User: The target is FlgC, a rod protein of the bacterial flagellar basal body. The site lies on its helices, and the starting design is a 63-residue minibinder.

Target sequence: MSLFSVMNTAATALAAQSLRLNTTASNLANANSTTSSMDTTYRARQPVFAPMFDELSDSGDDAAVGVEVQGIVESQAPLRREYQPGSPMADADGYVFMSNVNVIEEMANMISASRSYQTNIEIMDAAKQMLTRTLSIGQQ

Starting binder: SSFFFDSEYVQIKLLEINGYFVVFVYDKITKKFVLFIPGPDNPEVREIAEEKFEEFKEFVESQ

Co-folded model of the target and the binder:
Amino acid sequence: MSLFSVMNTAATALAAQSLRLNTTASNLANANSTTSSMDTTYRARQPVFAPMFDELSDSGDDAAVGVEVQGIVESQAPLRREYQPGSPMADADGYVFMSNVNVIEEMANMISASRSYQTNIEIMDAAKQMLTRTLSIGQQ
Amino acid sequence: SSFFFDSEYVQIKLLEINGYFVVFVYDKITKKFVLFIPGPDNPEVREIAEEKFEEFKEFVESQ
Repeated sequence: MSLFSVMNTAATALAAQSLRLNTTASNLANANSTTSSMDTTYRARQPVFAPMFDELSDSGDDAAVGVEVQGIVESQAPLRREYQPGSPMADADGYVFMSNVNVIEEMANMISASRSYQTNIEIMDAAKQMLTRTLSIGQQ
Repeated sequence: SSFFFDSEYVQIKLLEINGYFVVFVYDKITKKFVLFIPGPDNPEVREIAEEKFEEFKEFVESQ
């Protein structure tokens, strides 16, 4: 695997982890959102990823060479209805609709994404330093 | 040490205070600051986290 291939693989992982960080942070920021209607209540955003494979590799060893973003979907988890008659967002019956954001899950996702992001930054830096040293040797 | 992430959509600071993970979020779209402290309530952790959260807000607003 070349240094450029390592850098490309890490770059796809950084893009994926950046999307995870963006979406989980937005979910956390909207976790306490309530409205009077199911149609307007915030729903958690979930990125969808697929592995990328090298088309030139042997078919007997199909190791992934990266990650591809497929899109962003809304969570299908049901909303909750809560009795809060004092809320300005309550409907005529005194109920509000709560987002389906699971804060514990989102925190775990953030911690995982941040660690993967940092690891891929370190891989990129290491590969860049190795490439720079290789080019410097060639110029002596 | 702490983790910091800055994108066109959010700024995030993840740090550990006395064994607790704490998250600061600035949502650039809604312009909201959010502080999360998971787990059982711990007044000492909350006090430190709130002080650092104010520093985070000042940092973000100075940019």

How do they meet?

Advisor: The binder lays a four-stranded sheet across a largely nonpolar surface, which includes the target's L21, A25, L28 and A29 on one helical stretch and V103, M107, M110, I111 and Y117 on another. All structures and binding changes here are computed, not measured. Each trial alters the reference, meaning the best design so far, and is compared with it.

User: The first trial changes F to A at position 36, in strand 4, where the ring touches the target's L28 and V103. What happens?

Advisor: The variant is predicted to bind far more weakly, and it cannot be placed reliably on the target. Alanine probably leaves too little side chain to cover this nonpolar patch.

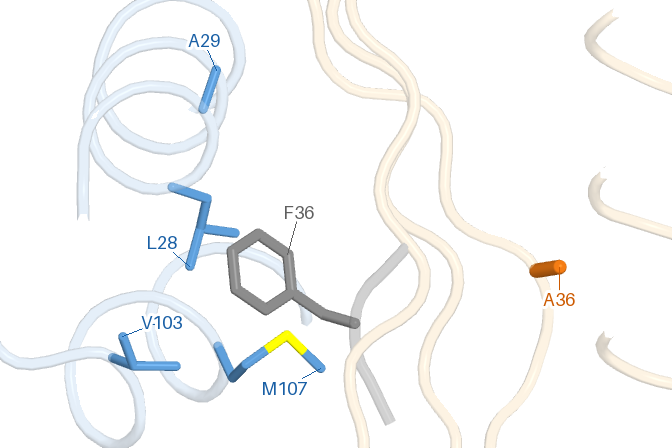
F to A at position 36, overlaid on the reference pose, with the old side chain gray, the new one orange and target L28, A29, V103 and M107 blue. Each close-up shows one of several predicted models, with close polar atoms joined by dashes; the discussion ignores those that don't recur across predictions.

User: What about V to A at position 23? This strand 3 valine rests against the target's M107 and M110.

Advisor: This design is predicted to bind more tightly and becomes the reference. A23 touches only M107, which the binder's L14 and F36 now also reach, though F36 leaves target L28. A smaller residue may let its neighbours settle around the methionine.

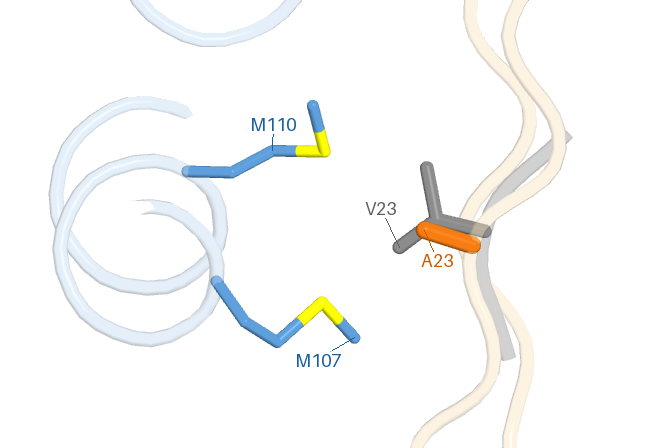
V to A at position 23, beside target M107 and M110.

User: The binder's F33, in strand 4, has no steady contact with the target. What does F to Y at position 33 do?

Advisor: Predicted binding is about the same, so the reference stays. Tyrosine makes no lasting contact either, which suggests its added hydroxyl has no partner on the target.

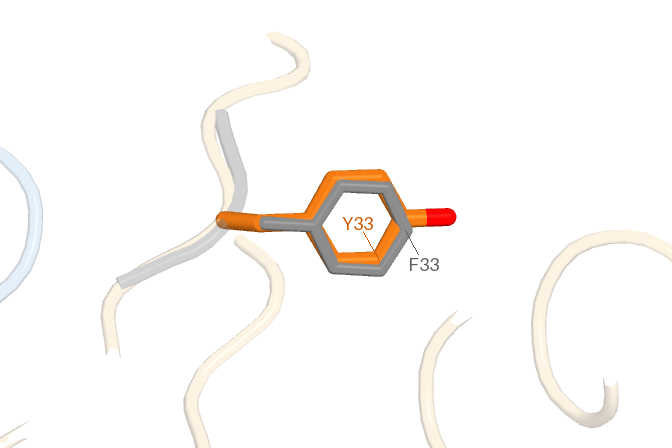
F to Y at position 33, with no target residue near enough to draw.

User: In strand 1, F5 lies against the target's S18, L21 and Y117. How does F to D at position 5 fare?

Advisor: It is predicted to bind much more weakly, with no dependable bound arrangement. A short, charged side chain is probably a poor substitute for a ring that covers leucine and tyrosine.

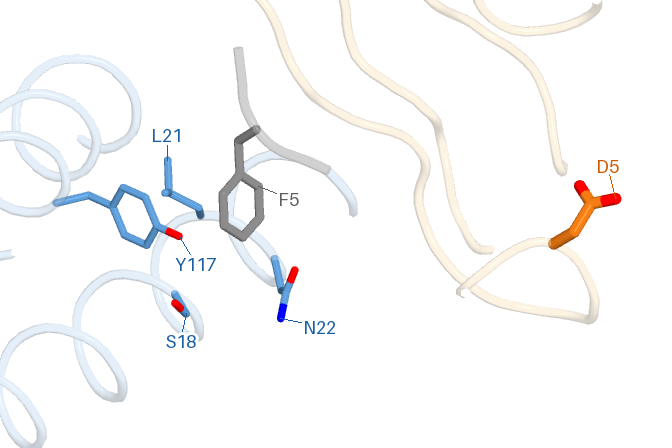
F to D at position 5, overlaid on the reference pose near target S18, L21, N22 and Y117.

User: And V to L at position 25, where the strand 3 valine touches the target's A25?

Advisor: Weaker binding is predicted. Leucine reaches target L28 and M110 as well as A25, and the binder's F36 regains L28. The added contacts bring no net benefit, perhaps because the bulk strains the fit between sheet and helices.

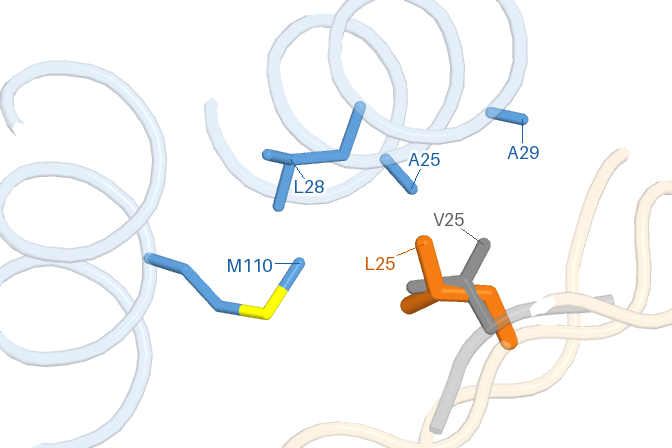
V to L at position 25, among target A25, L28, A29 and M110.

User: I12, in strand 2, sits against the target's L21, A25 and M110. What comes of I to E at position 12?

Advisor: The design is expected to bind far more weakly. Glutamate touches the same residues, so the likely cost is chemical: its charge is drawn out of water into nonpolar surroundings.

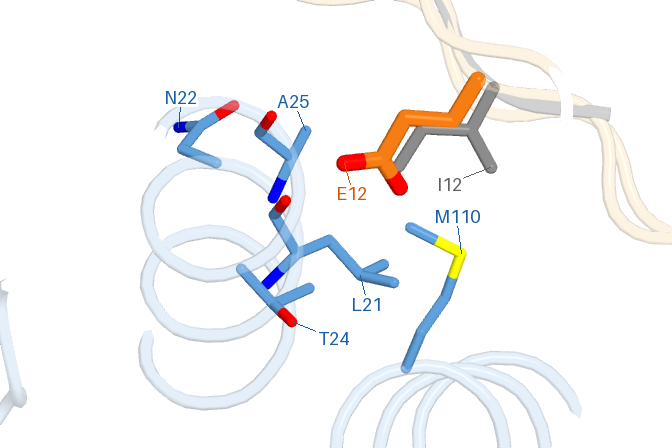
I to E at position 12, with target L21, A25 and M110 nearby.

User: What about F to D at position 21, in strand 3, where the ring touches the target's I111?

Advisor: That change is predicted to make the design bind more tightly, and it joins A23 in the reference. Aspartate still touches I111, so the contacts do not explain the gain. Target R115 is nearby and could favor a negative charge, but no salt bridge is predicted.

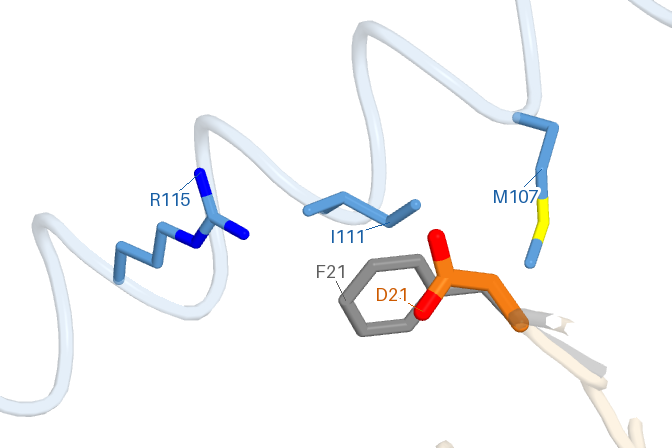
F to D at position 21, near target M107, I111 and R115.

User: V34, in strand 4, leans on the target's A29. What follows from V to S at position 34?

Advisor: The variant is predicted to bind more weakly. Serine only grazes A29, and the binder's L14 loses target M107. The small polar side chain probably covers too little of the helix.

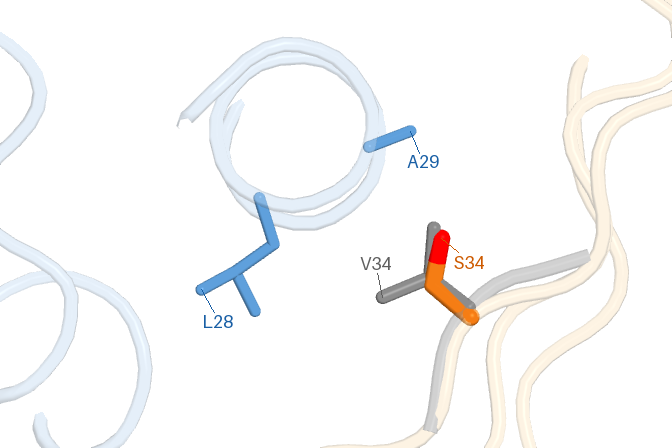
V to S at position 34, beside target L28 and A29.

User: The binder's A23 touches target M107. How does A to L at position 23 compare?

Advisor: Far weaker binding is predicted. Leucine contacts both target M107 and M110, while the binder's L14 loses both. Alanine does better than valine here and leucine much worse, which suggests that bulk crowds L14 off the methionines.

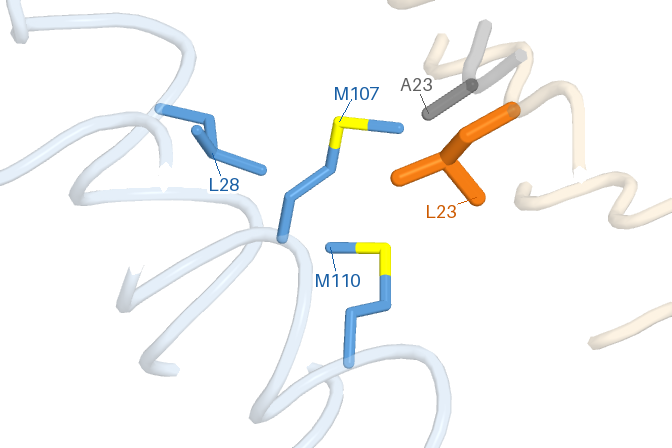
A to L at position 23, with target L28, M107 and M110.

User: The binder's F36 now meets target V103 and M107. What does F to P at position 36 give?

Advisor: A design predicted to bind much more weakly. Proline holds no stable contact with the target, and the binder's L14 loses target M107. Lacking a backbone amide hydrogen, proline may also distort the strand.

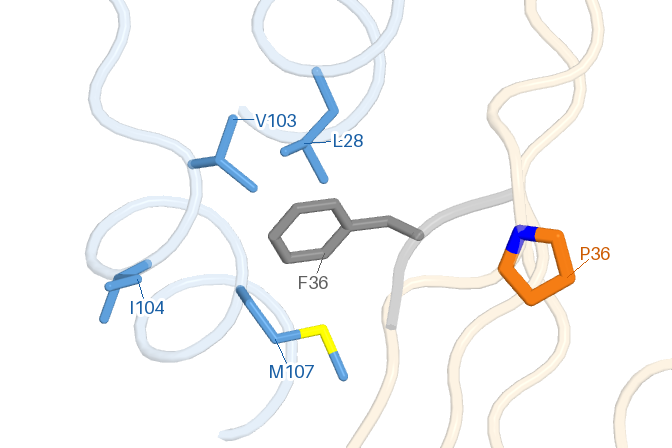
F to P at position 36, near target L28, V103, I104 and M107.

User: What about V to L at position 34, where valine contacts the target's A29?

Advisor: It is expected to bind more weakly than the reference. Leucine keeps A29, but the binder's L14 loses target M107 and its V25 loses target A25. The bulkier side chain may lift nearby parts of the sheet.

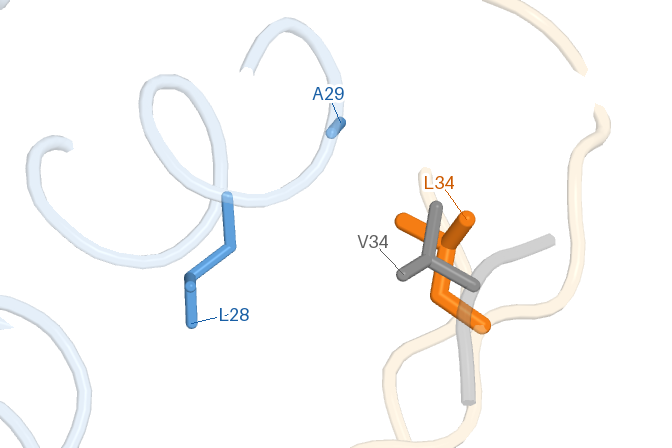
V to L at position 34, beside target L28 and A29.

User: Y9, in a binder loop, rests on the target's N22. What is the effect of Y to A at position 9?

Advisor: Predicted binding weakens. Alanine hardly reaches N22, and the binder's L14 parts from target M107. The ring probably supplies useful coverage that a methyl group cannot.

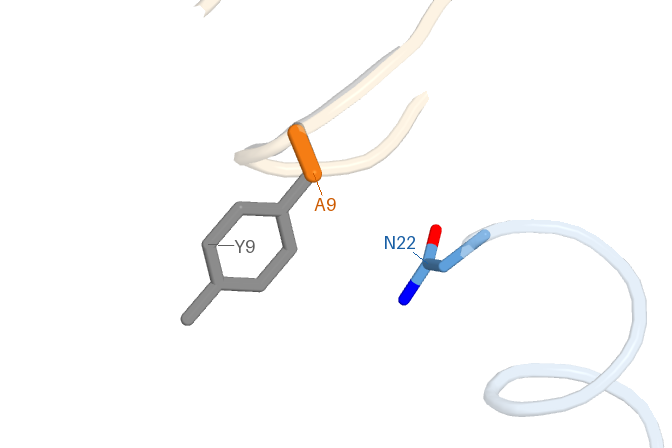
Y to A at position 9, next to target N22.

User: And F to V at position 36, replacing the ring that touches target V103 and M107?

Advisor: This variant is predicted to bind more tightly, so the reference now carries V36 with D21 and A23. Valine contacts target L28 instead. Its branched shape suits a strand, and it may fill this space more comfortably than the ring.

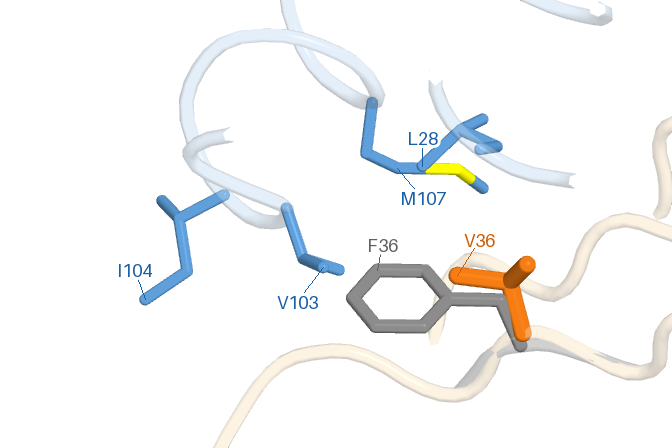
F to V at position 36, among target L28, V103, I104 and M107.

User: What happens with I to P at position 12, where isoleucine meets target L21, A25 and M110?

Advisor: The design is predicted to bind more weakly. Proline keeps A25 and M110 but loses L21. The binder's V10 gains target N22 and S26, its V25 gains target A29, and its Y9 leaves N22. Proline may bend strand 2, shifting contacts without making up for the lost packing.

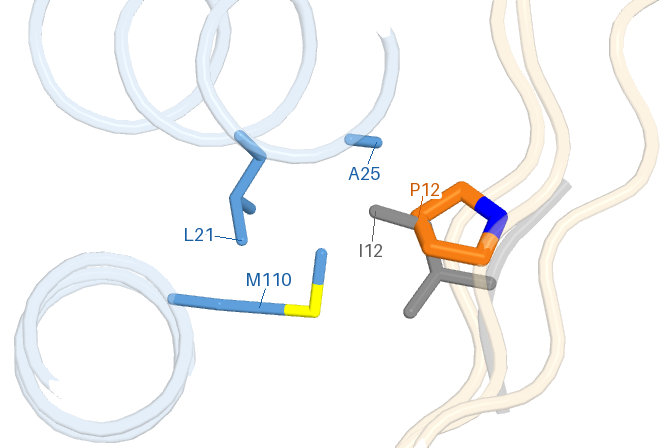
I to P at position 12, with target L21, A25 and M110.

User: How about V to E at position 34, replacing the valine against target A29?

Advisor: It is predicted to bind about as tightly as the reference, and is not kept. Glutamate touches target L28 and A29 and hydrogen-bonds to N32. The binder's V10 gains target N22 and its V25 gains L28 and A29, while its L14 loses M110 and its D27 loses A29. Gains and losses seem to cancel.

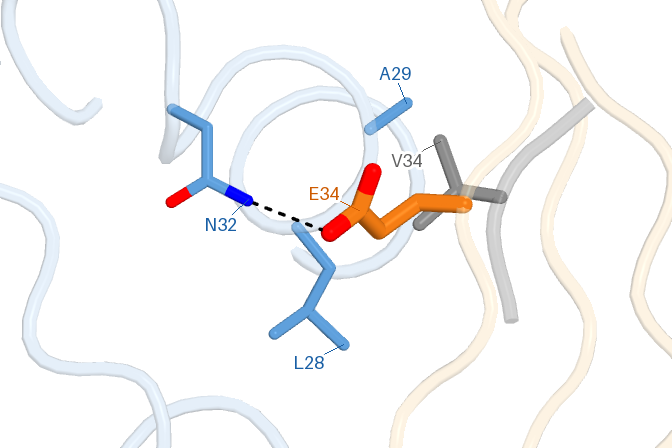
V to E at position 34, near target L28, A29 and N32.

User: P38, in a binder loop, touches the target's M107. What does P to Y at position 38 do?

Advisor: The prediction is that it binds more weakly. Tyrosine spans target I104, M107 and I111. The binder's F5 gains target N22 and its V36 gains M107, but its L14 loses I111. The ring may displace L14, or the loop may need proline's rigidity.

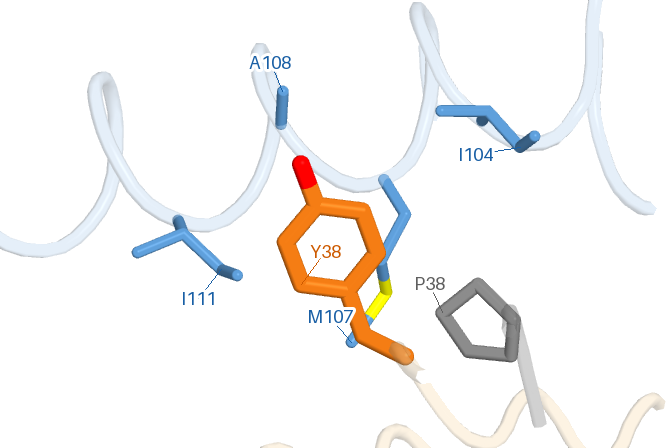
P to Y at position 38, by target I104, M107, A108 and I111.

User: The binder's V36 lies against target L28. What about V to A at position 36?

Advisor: Binding is predicted to be weaker. Alanine touches target M107 instead of L28, while the binder's P38 gains target I104 and its L14 loses M107. As in the first trial, alanine appears too small here.

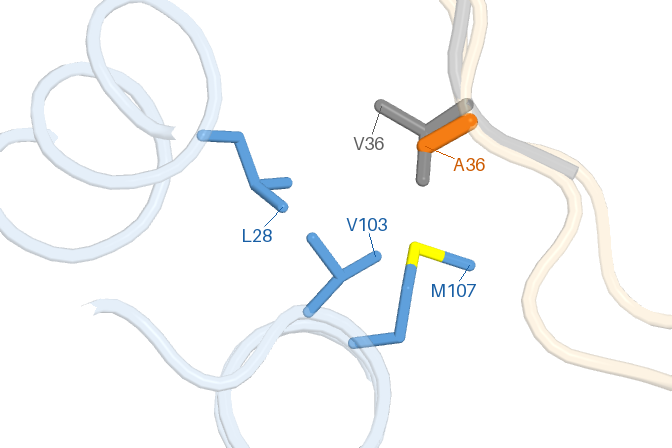
V to A at position 36, with target L28, V103 and M107.

User: With V36 in the binder, how does V to L at position 34 fare? The valine there still touches target A29.

Advisor: Again it is predicted to bind more weakly. Leucine now trades A29 for target L28, suggesting that it fits poorly even beside a smaller residue at position 36.

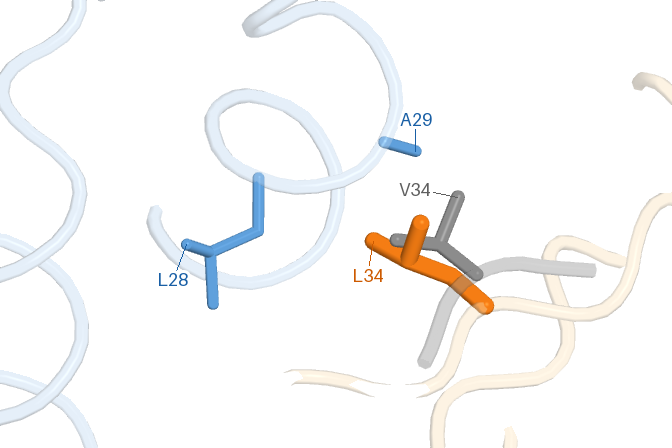
V to L at position 34, shown with target L28 and A29.

User: Which design is best overall?

Advisor: The one combining V to A at position 23, F to D at position 21 and F to V at position 36. It is predicted to bind far more tightly than the start, with a confidently modelled interface.

Final binder: SSFFFDSEYVQIKLLEINGYDVAFVYDKITKKFVLVIPGPDNPEVREIAEEKFEEFKEFVESQ

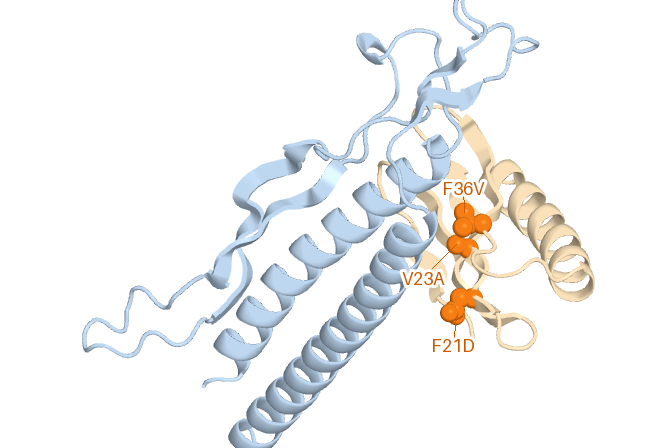
The whole final complex, with the target pale blue, the binder pale orange and side chains that differ from the start as orange spheres.

User: What does this target want from a binder?

Advisor: The predictions favor a closely fitting, mostly nonpolar sheet. The binder's F5 and I12 appear to anchor it around target L21, and its Y9 covers target N22. The binder's F3 and L14 also line the interface, though neither is varied, and many designs predicted to bind more weakly lose an L14 contact.

Size matters at the other binder positions. The predictions prefer a small alanine at 23 facing target M107, compact valines at 25 and 36, and proline over tyrosine at 38. Position 34 takes valine or glutamate about equally, ahead of serine or leucine, and position 21 prefers aspartate to phenylalanine.

They disfavor acidic residues at 5 and 12, proline in the strands at 12 and 36, alanine at 9 and 36, and leucine at 23 and 25. A larger side chain that touches more of the target can still lower predicted affinity.